Side-chain replacements in a minibinder against a sigma-70 region 2 protein

The target was an RNA polymerase sigma-70 region 2 domain-containing protein, possibly represented here by a single domain. Its binding site comprised helices and adjoining loops, with aromatic, small and polar side chains alongside several arginines.

Target sequence: MQPLSQRVIHQKQSADQQAGLSGDELFLIALKTHDPATFKVLYKRYSAALYGNIIRRVRDEEKAKLILEQTFCEAWQSFSQFDQTKFRIFTWINQFALQNIKKSTS

Starting binder, 82 residues: MSAEEVRRARVAHVEFLLEEAEDFLAVLENQPVSPGDRREALAMIREALEDFREHAAEIRMSRRLRRRIERARRRYERLRRQ

In the starting model, binder helix 1 laid H13, F16 and L17 against target F90, while binder E19, E20 and D23 met target R88. Helix 2 presented D51, E54 and H55 to target R56. All structures and binding outcomes described here were computed, and none was measured. Each variant was made from, and compared with, the best binder so far, called the current lead.

1. F16W/E20L was predicted to bind far worse than the starting design. In binder helix 1, F16 had rested against target Y46, A49 and F90, and binder E20 had hydrogen-bonded to target T91 and the R88 backbone. The variant could not be placed reliably on the target. Tryptophan may have been too bulky, and a leucine side chain cannot form hydrogen bonds, but the effects were not separable.

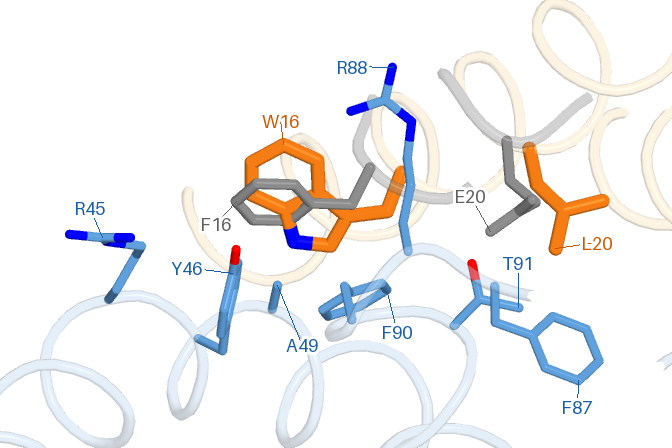
F16W/E20L overlaid on the earlier pose, with old side chains in gray, new ones in orange and target residues, including Y46, R88, F90 and T91, in blue. Throughout, dashed lines are the polar contacts of just the one model drawn; only those that persist from model to model count as bonds in the text.

2. F16Y was expected to hurt binding, and the starting design remained the current lead. The replacement added only a hydroxyl to the ring that lay against target Y46, A49 and F90, yet no dependable binding mode emerged. This patch may have lacked the room or a hydrogen-bond partner for a polar tip.

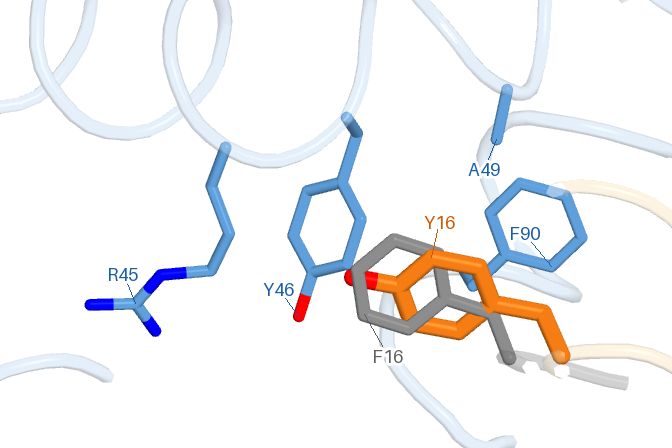
F16Y beside target R45, Y46, A49 and F90.

3. With F24Y, the design was predicted to bind worse. Binder F24, farther along helix 1, had only grazed target V8 and K86, and the variant's position on the target was uncertain. Such marginal contacts did not explain the decline, and phenylalanine was retained.

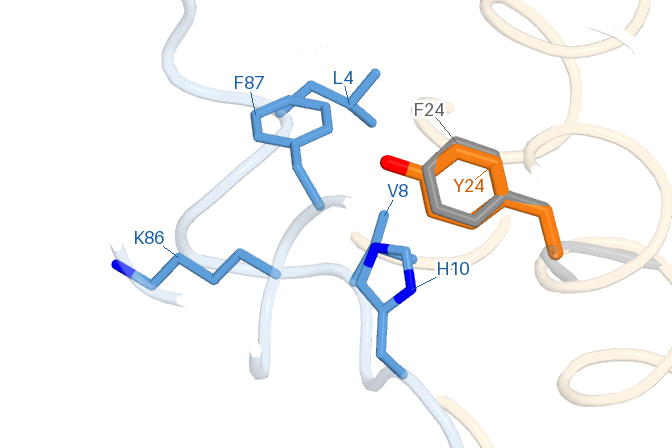
F24Y overlaid on the earlier pose, near target L4, V8, K86 and F87.

4. H55Q left predicted binding about the same and was not adopted. In binder helix 2, glutamine still lay against target R56 but lacked the histidine's hydrogen bond to target N53. The salt bridge from binder E54 to target R56 also disappeared, suggesting that neither polar interaction was essential in this design.

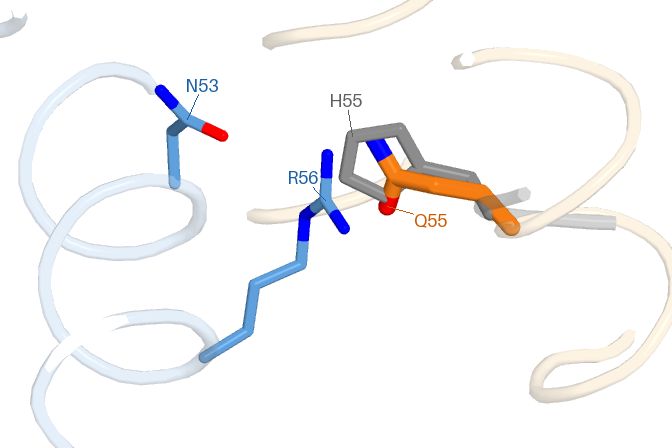
H55Q with target N53 and R56.

5. E19A was predicted to bind worse than the current lead. Alanine in helix 1 still touched target R88, but the glutamate's salt bridge to that residue was gone and the binder shifted. Pairing a carboxylate with this loop arginine probably helped to position the helix.

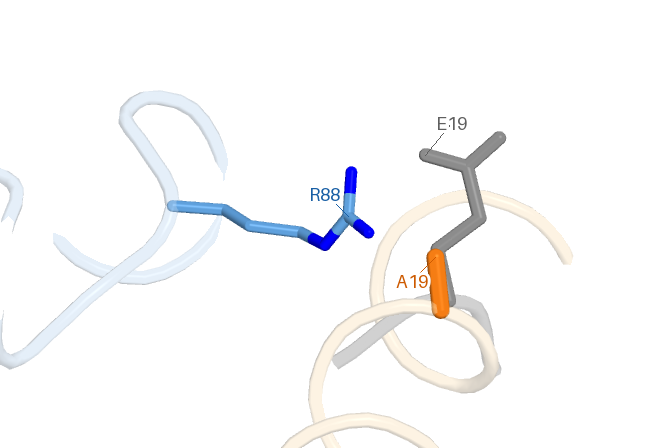
E19A next to target R88.

6. L17M was expected to help greatly, and this variant became the current lead. Leucine in helix 1 had contacted target F90, whereas methionine reached target T91 as well. Its longer, unbranched and flexible side chain plausibly followed this surface more closely while preserving hydrophobic contact with the aromatic ring.

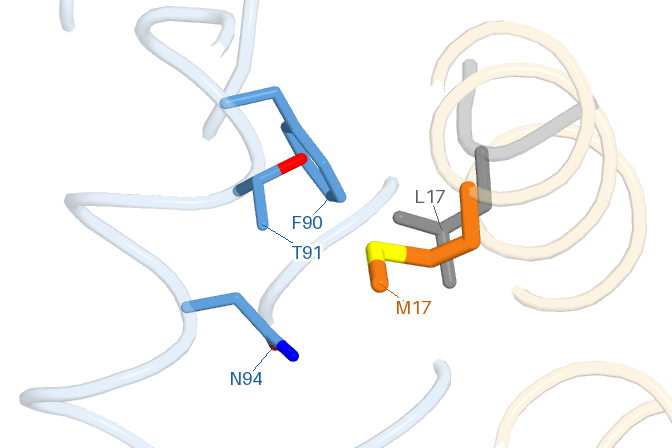
L17M among target F90, T91 and N94.

7. The E58R variant was predicted to bind far worse than the current lead, which carried L17M alone. Binder E58 in helix 2 had formed a salt bridge with target R59, whereas arginine found no lasting partner. The charge reversal removed an attraction and probably added repulsion along an already positive part of the target.

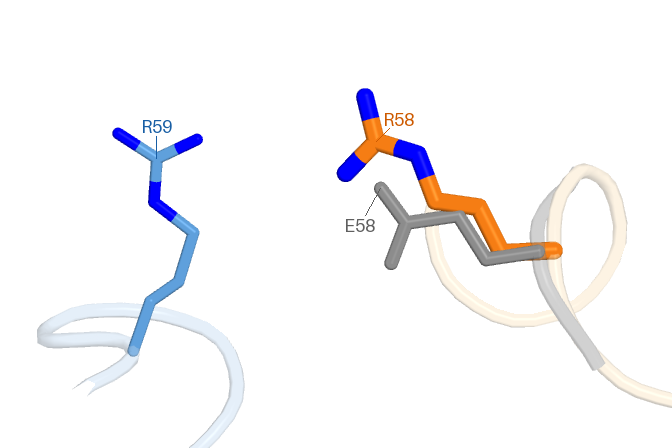
E58R with target R59.

8. A9Q was expected to hurt substantially and was not kept. Alanine in helix 1 had lightly brushed target A48, A49 and G52, while glutamine settled against target A48. Binder H13 also exchanged its hydrogen bond to target N94 for one to the target A49 backbone. The larger side chain may have disturbed the helix's close approach to these small residues.

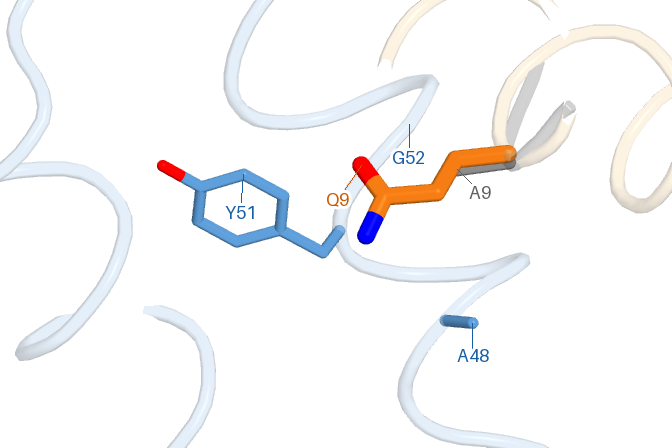
A9Q facing target A48, Y51 and G52.

9. H13Y/M44F was predicted to bind better, and both replacements joined L17M in the current lead. Tyrosine in helix 1 preserved the histidine's contacts with target A49, N53 and F90, though not its hydrogen bond to target N94. In helix 2, phenylalanine reached target T91, where methionine had made no persistent contact, and binder F24 gained contact with target F87. Broader aromatic packing may have produced the gain, but neither replacement could be credited alone.

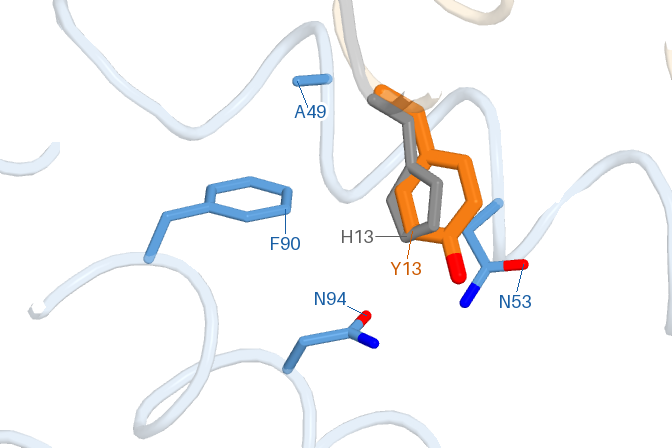
H13Y with target A49, N53, F90 and N94.

10. F16Q gave a variant predicted to bind far worse. Glutamine still touched target Y46, A49 and F90, but the binder moved. Binder E20 gained a salt bridge to target R88 while losing its hydrogen bond to that residue's backbone and its packing against target F87 and T91. A flexible amide apparently could not substitute for a flat, nonpolar ring, even among the same neighbours.

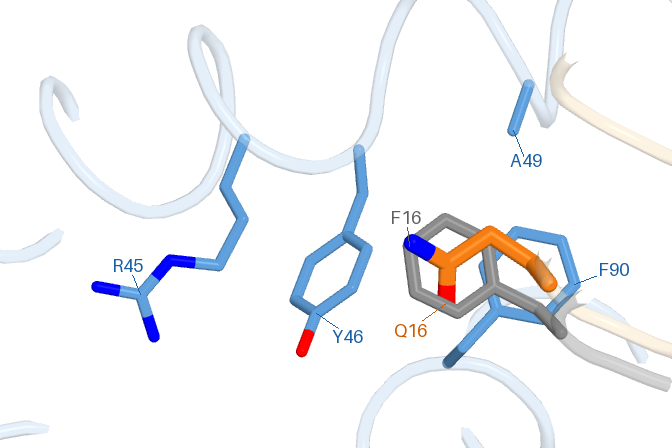
F16Q beside target R45, Y46, A49 and F90.

11. F24S was expected to hurt, so the current lead stood. Binder F24 had by now been lying against target S5 and F87, whereas serine hydrogen-bonded to the backbone of target L4. Binder E20 also lost contact with target F87. The new hydrogen bond seemingly did not compensate for the lost packing around that aromatic loop residue.

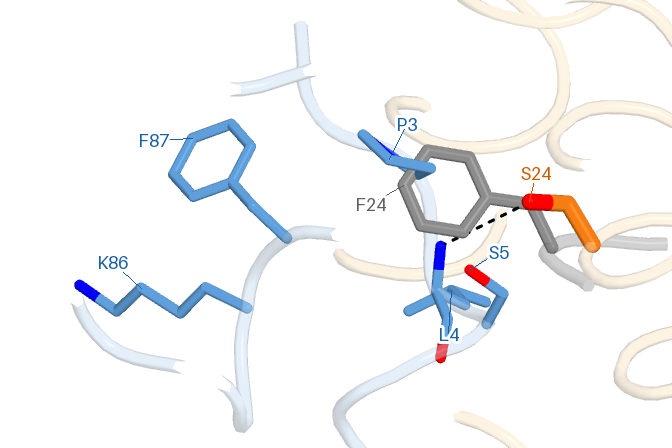
F24S near target L4, S5, K86 and F87.

12. F16V was predicted to bind far worse. Valine retained contact with target F90 but not with target Y46 or A49. Binder E19 lost its packing and salt bridge with target R88, and binder E20 parted from target F87. Hydrophobicity alone thus appeared insufficient, with the short, branched side chain unable to span the patch that phenylalanine covered.

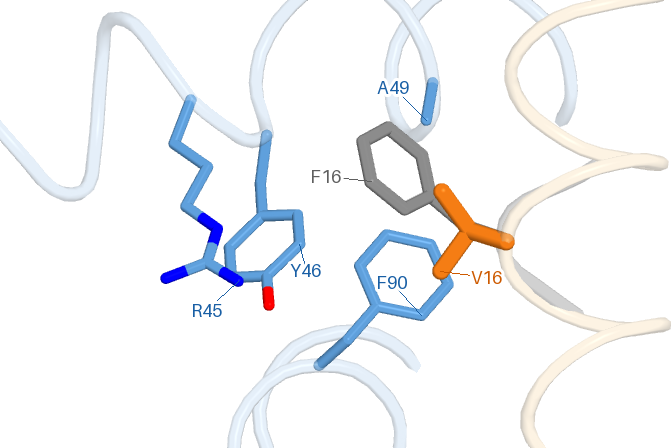
F16V with target R45, Y46, A49 and F90.

13. Together, A9T/F16Q were expected to hurt severely. In helix 1, threonine met target A48 and Y51, while glutamine kept only target F90 of the phenylalanine's partners. The binder shifted, bringing its V6 against target I55 and its F24 against target Q6 and I9. Binder E20 and F24 both left target F87, and the hydrogen bond to the target R88 backbone was lost. F16Q alone had already been very unfavorable, so the contribution of A9T remained unclear.

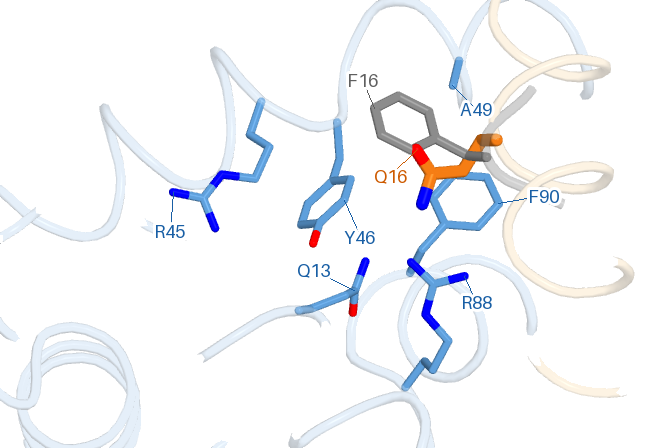
F16Q in the A9T/F16Q variant, with target Y46, A49, R88 and F90.

14. E20T/D37I was predicted to bind far worse than the current lead. Threonine in helix 1 kept the packing and hydrogen bond with target T91 but no longer reached target F87 or R88. Binder F24 also lost target F87, and binder A41 lost target L4. Position 37 in binder helix 2 merely skimmed target L4 before and after. Shortening binder residue 20 seemed the likelier cause, although this variant did not isolate it.

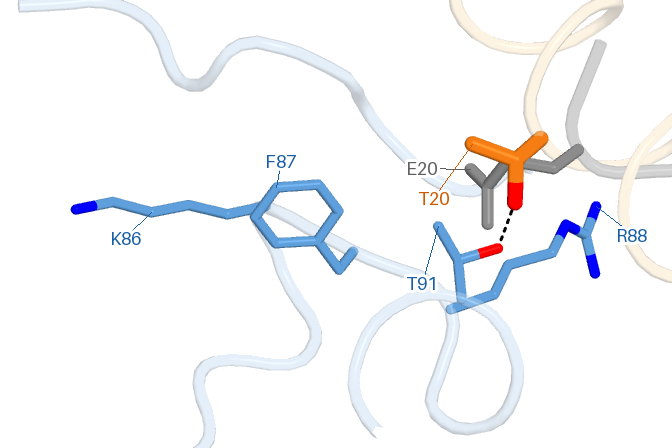
E20T beside target K86, F87, R88 and T91.

15. D37V made little difference to predicted binding and was not carried forward. Aspartate had made only glancing contact with target L4, and valine had no consistent target partner. This tolerance of a branched hydrophobic residue supported, without proving, the inference that E20T had caused the preceding decline.

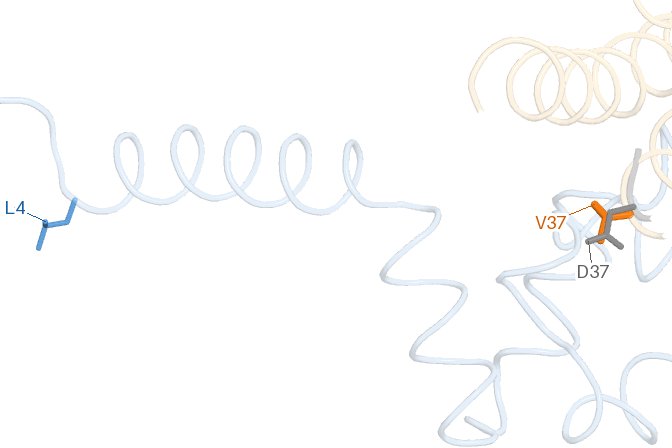
D37V with target L4.

16. E20Q was expected to help and was taken into the current lead. Glutamine kept the packing against target F87 and T91 and the hydrogen bonds to target T91 and the R88 backbone, but no longer packed against target R88. As the binder shifted, its Y13 gained packing and a hydrogen bond with target N94, its R10 moved away from the similarly charged target R59, and its A41 left target L4. Length and hydrogen bonding therefore seemed to matter more than negative charge at binder position 20.

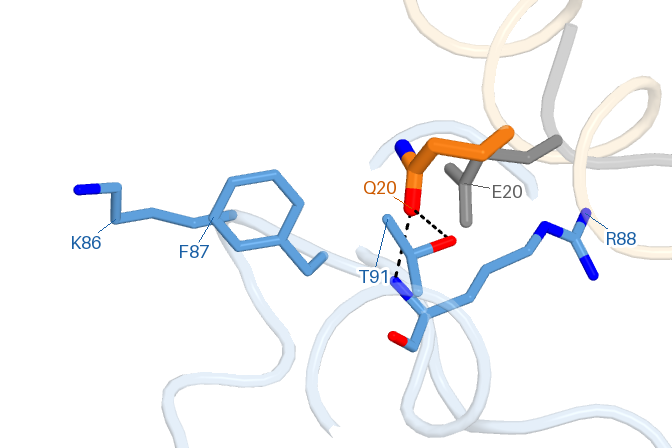
E20Q among target K86, F87, R88 and T91.

The best design overall carried H13Y/L17M/E20Q/M44F. It was predicted to bind far better than the starting design, and its interface was modelled with confidence.

Final binder sequence: MSAEEVRRARVAYVEFMLEQAEDFLAVLENQPVSPGDRREALAFIREALEDFREHAAEIRMSRRLRRRIERARRRYERLRRQ

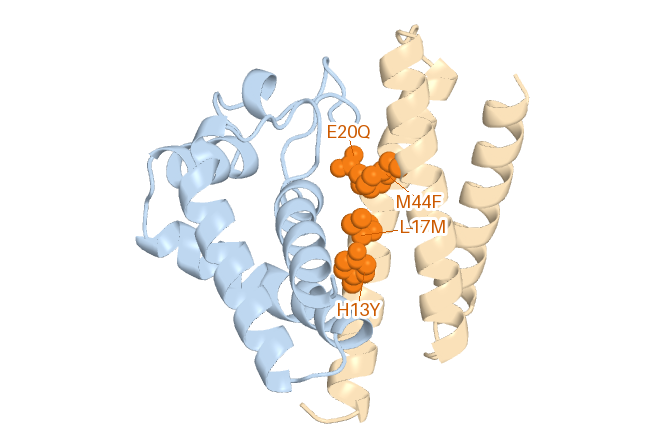
The whole final complex, with the target in pale blue, the binder in pale orange and side chains that differ from the start as orange spheres.

The predictions favored a binder whose first helix covered the surface around target F90 with well-fitted aromatic and hydrophobic side chains. Phenylalanine at binder position 16, spanning target Y46, A49 and F90, was preferred to every alternative tried. Methionine at binder position 17 gave the largest predicted gain, although its added contact with target T91 did not persist in the final model. Binder Y13 and F44 were favored as a pair, and binder F24 lay against target F87. Binder position 20 called for a long hydrogen-bonding side chain, preferably glutamine, able to reach target T91 and the R88 backbone.

Around this core, the predictions favored a small residue at binder position 9 and acidic residues at binder positions 19 and 58, opposite target R88 and R59. Binder positions 37 and 55 tolerated valine and glutamine, respectively. The binder changes to avoid were a smaller or more polar residue at 16, tyrosine or serine at 24, glutamine at 9, loss of the acid at 19, a positive charge at 58 and, less certainly, a short or nonpolar side chain at 20.